The target was the DNA-binding transcriptional activator XapR from Escherichia coli, possibly a single domain of it.

Target sequence: MPGSGEWRQNHRTGFTSLRLHESAFLVAMPEEHHLSSFSTVPLEALRDEYFVTMPPVYTDWDFLQRVCQQVGFSPVVIREVNEPQTVLAMVSMGIGITLIADSYAQMNWPGVIFRPLKQRIPADLYCL

Starting nanobody, numbered sequentially along the chain: QVQLQESGGGLVQSGGSLRLSCAASRNISDFTGMGWYRQAPGNQRELVASIRRSGFLHYVDSVKGRFTISRDIAENTVYLQMNSLNPEDTAVYYCKGSLYERGRYRYYWGKGTQVTVSS

Nothing here rests on binding measurements, and all structures and effects are computed predictions.

The first mutant, S50I/Y105L, had much lower predicted affinity than the starting nanobody, which served as the initial baseline. In CDR2, I50 added packing against target H34 and F38. In CDR3, L105 kept the backbone hydrogen bond to target G94 but lost the tyrosine's bonds to target E49 and Y50 and its packing on H33, Y50, G96 and I97. These losses probably outweighed the gain, although the edits were not separated.

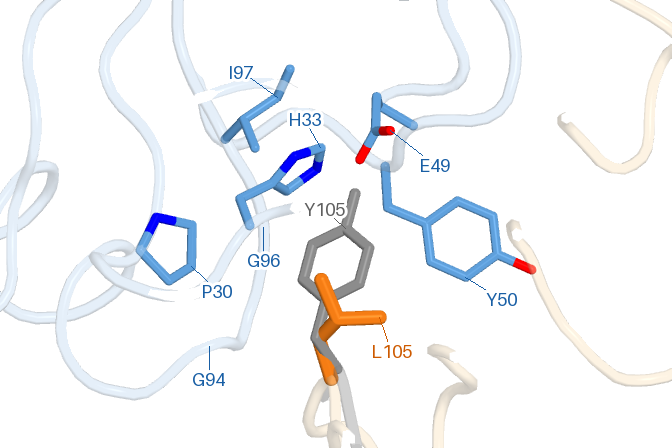
Y105L near target H33, E49, Y50 and G94, with the old side chain in gray, the new one in orange and target residues in blue. Dashes in these pictures mark polar contacts in a single prediction; the discussion ignores those that don't recur across predictions.

T32V/F56Y raised predicted affinity and became the baseline. In CDR1, T32 had only grazed target D48 and Y50, whereas V32 packed against target H34 and D48, perhaps helped by having a methyl in place of the hydroxyl. In CDR2, Y56 retained contact with target E44 but not P42 or A45. Nanobody Y37 also gained a hydrogen bond to target S37.

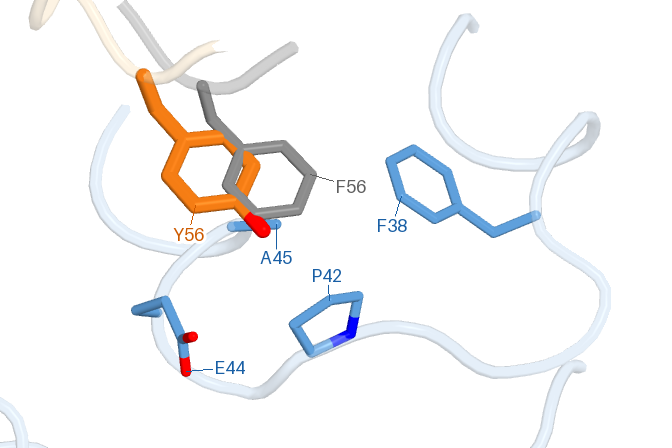
F56Y beside target P42, E44 and A45.

With Y105H/Y107L, predicted affinity fell sharply, and no reliable binding pose emerged. In the baseline, both CDR3 tyrosines lay against target H33, with Y105 hydrogen-bonded to target E49 and Y50, and Y107 to H33 itself. The shorter histidine and the nonpolar leucine presumably could not reproduce this combination of ring packing and polar reach.

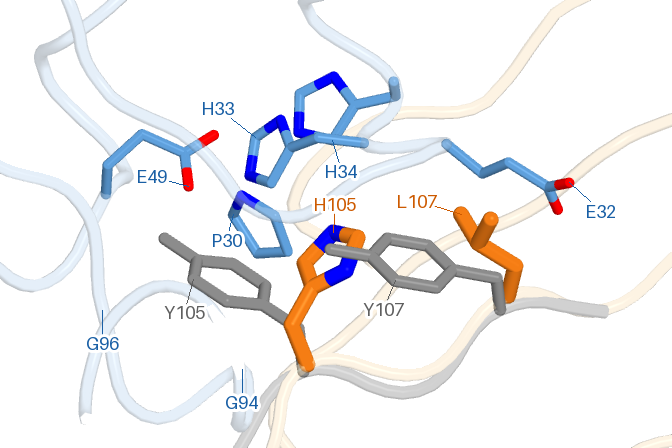
Y105H/Y107L near target E32, H33, H34 and E49.

S98Y/Y100W, both in CDR3, left predicted affinity about the same and was not retained. Y98 exchanged the serine's hydrogen bond to target H34 for one to target E49 and packed on H33, H34 and E49. W100 kept the contact with target Y50 and the bond to the target I95 backbone, while its packing shifted from I95 to I78. Nanobody Y37 and S50 gained bonds to target H34, so gains and losses may have balanced.

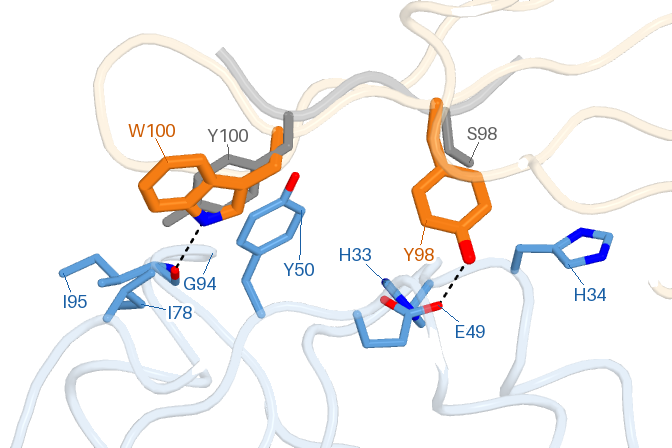
S98Y/Y100W among target H34, E49, Y50, I78 and I95.

The CDR1 edit G33A gave higher predicted affinity and was carried forward. Glycine had made no stable contact, whereas the alanine methyl rested against target H34. This added packing, and possibly a stiffer loop, appeared to outweigh the loss of contact between nanobody Y105 and target I97.

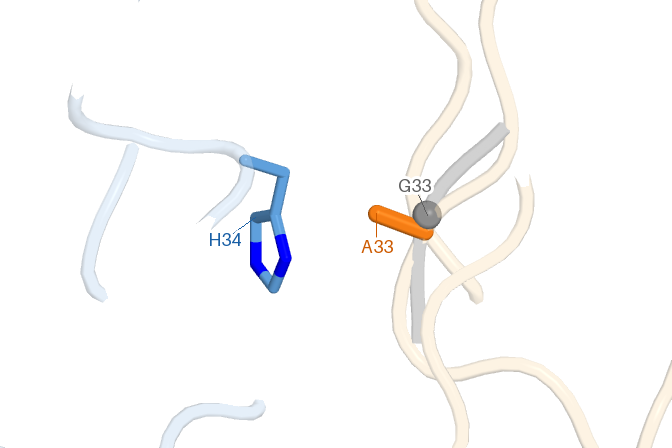
G33A next to target H34.

When S98Y was made alone on this new baseline, predicted affinity was lower. The tyrosine packed on target H33 and H34 but lost the serine's hydrogen bond to H34, this time without reaching target E49. Nanobody Y107 also lost its bond to target H33. New contacts elsewhere, including a salt bridge from nanobody K96 to target E32, apparently did not compensate.

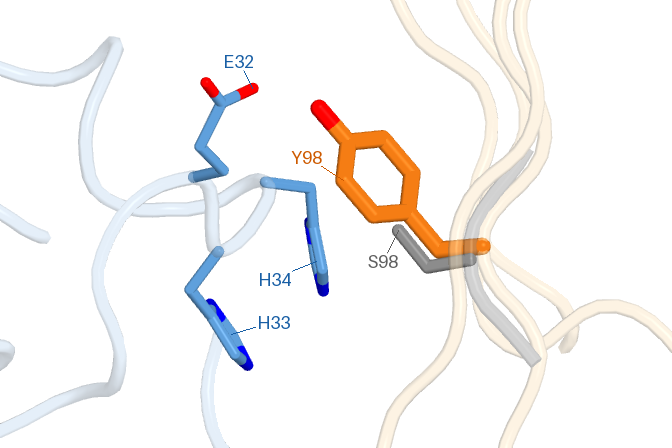
S98Y beside target E32, H33 and H34.

Y105F/Y107H lowered predicted affinity substantially. F105 still packed well and kept the backbone bond to target G94, but without a hydroxyl it no longer bonded to target E49 or the Y50 backbone. H107 touched target H33 but lost the hydrogen bond to it and the packing on target E32. The pair suggested that aromatic rings alone were insufficient here.

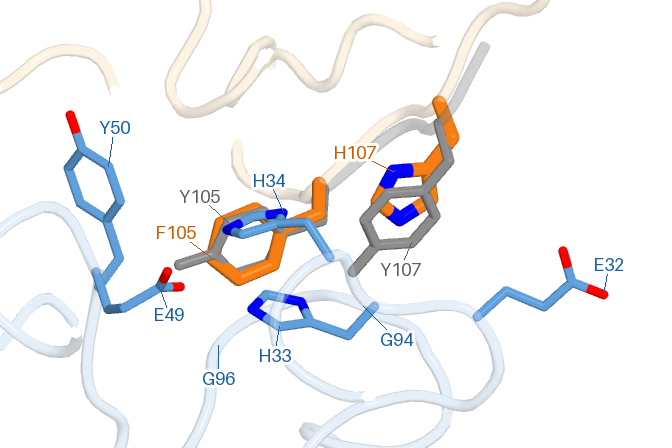
Y105F/Y107H near target E32, H33, E49 and Y50.

The CDR2 edit R53K made little difference to predicted affinity, and arginine was kept. Lysine gave up the hydrogen bond to target Y50 and only brushed target D48. That bond therefore seemed dispensable, at least while the positive charge remained.

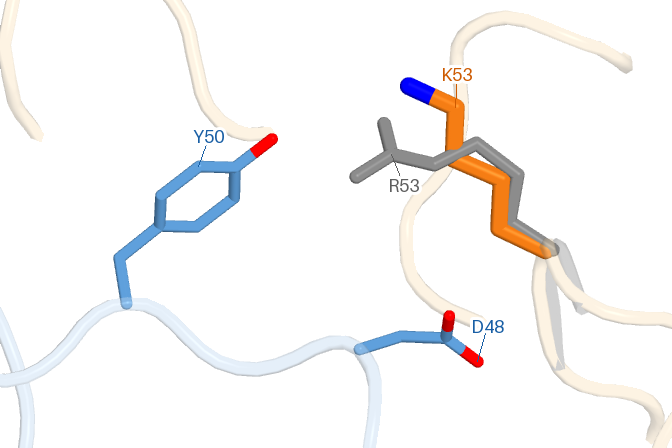
R53K beside target D48 and Y50.

Reverting position 56 with Y56F also left predicted affinity essentially unchanged, and the baseline kept its tyrosine. Either ring packed on target E44, with no evident role for the hydroxyl. By inference, the earlier gain from T32V/F56Y came mainly from the valine.

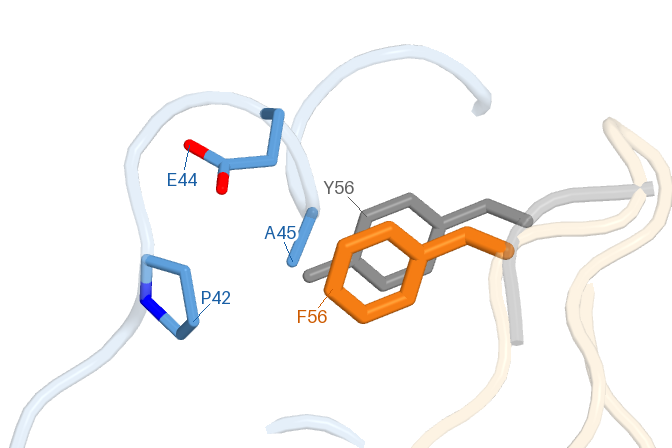
Y56F against target P42, E44 and A45.

For Y105E, predicted affinity was far lower, and the complex could not be modelled with confidence. The edit removed the ring that lay on target H33 and G96 and the hydroxyl that bonded to target E49 and Y50. It also introduced a negative charge where E49 would probably repel it. As a single edit, it showed that a change at this position could by itself undo the predicted interface.

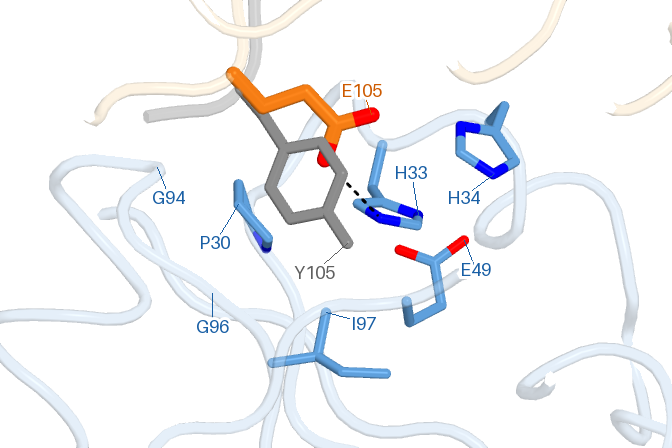
Y105E near target H33, E49 and G96.

R52D, in CDR2, likewise caused a large drop in predicted affinity and yielded no dependable pose. The arginine had formed a salt bridge with target E49 and hydrogen bonds to the backbone of target A45 and R47. Aspartate removed these and brought a like charge toward target D48 and E49, so either lost bonds or repulsion could have been responsible.

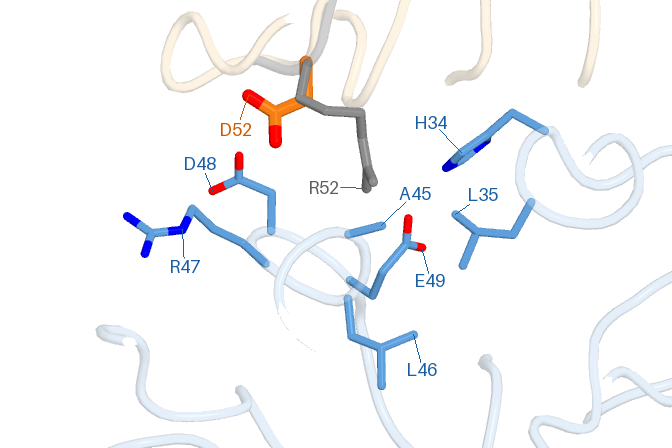
R52D laid onto the baseline pose, near target A45, R47, D48 and E49.

R52S/R106H had higher predicted affinity and replaced the baseline. S52 gave up the arginine's interactions and hydrogen-bonded to target D48. Nanobody R53 gained backbone bonds to D48, and nanobody V32 reached target Y50, suggesting that the small serine let the loops settle closer. Neither residue at CDR3 position 106 made a stable contact, and its contribution was unresolved. Because the salt bridge proved expendable, repulsion became the likelier explanation for R52D.

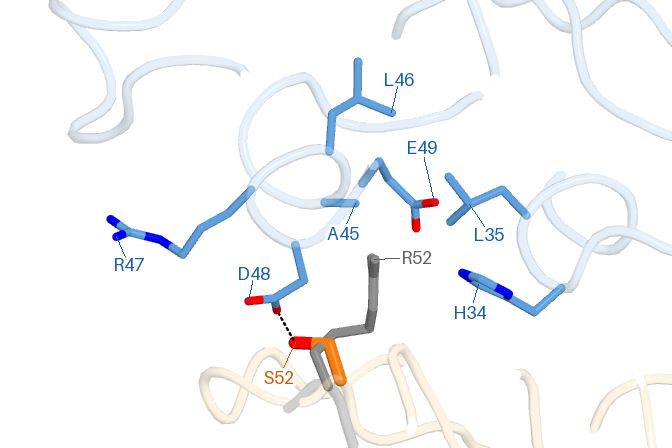
R52S beside target A45, R47, D48 and E49.

The adjacent CDR2 edits R53N/S54N produced much lower predicted affinity, with no credible pose. Both original residues had hydrogen-bonded to target D48, while R53 also bonded to target Y50 and S54 packed on target R47. Loss of the positive charge or crowding at position 54 may have disrupted this close fit.

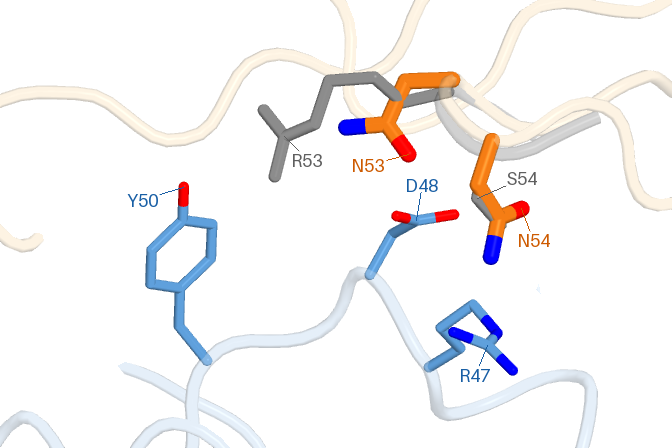
R53N/S54N laid onto the baseline pose, near target R47, D48 and Y50.

Under Y56L/Y105S, predicted affinity declined steeply. L56 touched only target A45, where the tyrosine had also covered target P42 and E44. S105 retained just the backbone bond to target G94, its hydroxyl presumably too close to the main chain to reach target E49. Nanobody V32 also lost its packing on target H34 and Y50.

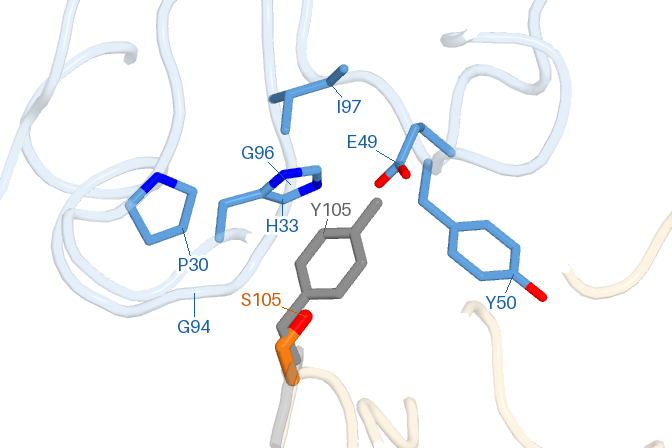
Y105S near target H33, E49, Y50 and G94.

S50D/Y100D was also far lower in predicted affinity. Like the serine before it, nanobody D50 made only glancing contact. D100 still touched target Y50 but lost the packing and backbone hydrogen bond at target I95. A short, charged side chain probably suited this nonpolar patch poorly, and both edits added negative charge against an already acidic face.

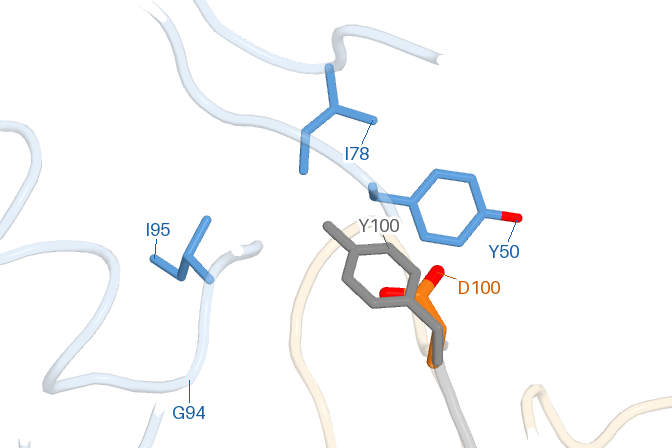
Y100D near target Y50, I78 and I95.

The combination S52E/Y107F sharply reduced predicted affinity and left the pose uncertain. Glutamate replaced a hydrogen-bond donor to target D48 with a like charge, and phenylalanine lacked the tyrosine hydroxyl available to bond with target H33. The charge was a plausible cause given R52D, but the cost of each edit was unknown.

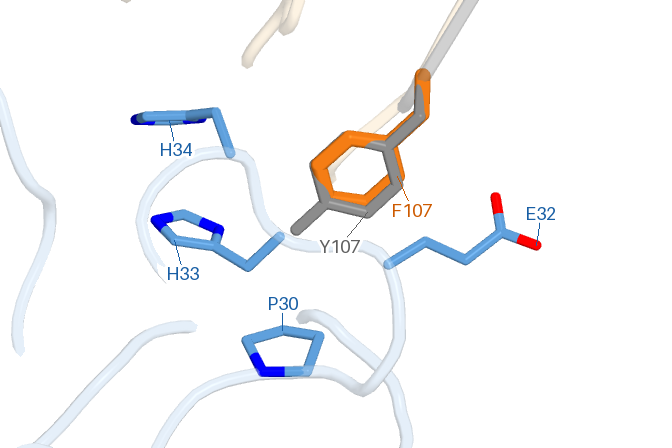
Y107F laid onto the baseline pose, near target P30, E32 and H33.

After V32T/S52D, predicted affinity was much lower, again without a trustworthy pose. Threonine restored a polar group where valine had packed on target H34, D48 and Y50, and aspartate took the place of the serine bonded to D48. Since threonine had been compatible with a pose in the starting design, the acid was the more likely disruptor.

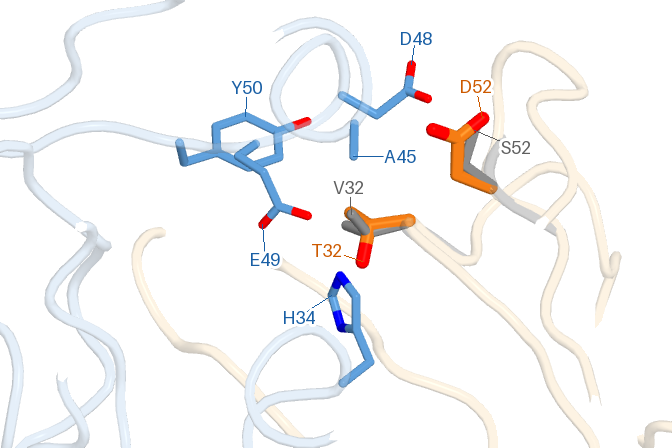
V32T/S52D laid onto the baseline pose, near target H34, D48, E49 and Y50.

H58I/Y107L resulted in markedly lower predicted affinity. In CDR2, I58 packed on target F38 as the histidine had. L107 kept contact with target E32 but lost the packing on target P30 and H33 and the hydrogen bond to H33, while nanobody S54 lost contact with target R47. The contacts pointed mainly to position 107, although it was never edited alone.

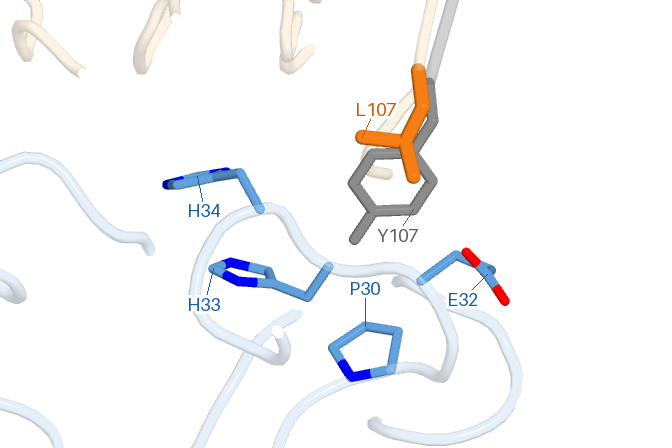
Y107L beside target P30, E32 and H33.

The best design overall carried T32V/G33A/R52S/F56Y/R106H. Its interface was modelled with confidence, and its predicted affinity was far higher than that of the starting nanobody.

Final sequence: QVQLQESGGGLVQSGGSLRLSCAASRNISDFVAMGWYRQAPGNQRELVASISRSGYLHYVDSVKGRFTISRDIAENTVYLQMNSLNPEDTAVYYCKGSLYERGRYHYYWGKGTQVTVSS

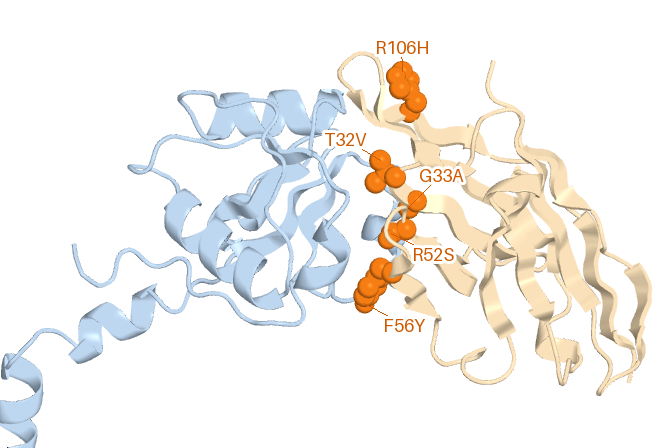
The final complex, with the target in pale blue, the nanobody in pale orange and side chains that differ from the start as orange spheres.

The predictions favored tyrosine at nanobody position 105, where it combined packing on target H33, G96 and I97 with hydrogen bonds to target E49 and Y50. They also favored tyrosine at 107, against target P30, E32 and H33, although that evidence came only from paired edits. Around target H34, the preferred nanobody residues were small: nonpolar V32 and A33, and hydrogen-bonding S98. Target D48 was well matched by nanobody S52 and S54 flanking a basic residue at 53. Aromatic side chains suited nanobody position 56, over target P42, E44 and A45, and position 100, against target Y50 and I95.

The predictions argued against acidic residues facing target D48 and E49, especially at nanobody positions 52 and 105, and against a lone tyrosine substitution at 98. Every mutant that replaced nanobody Y105 or Y107 had much lower predicted affinity.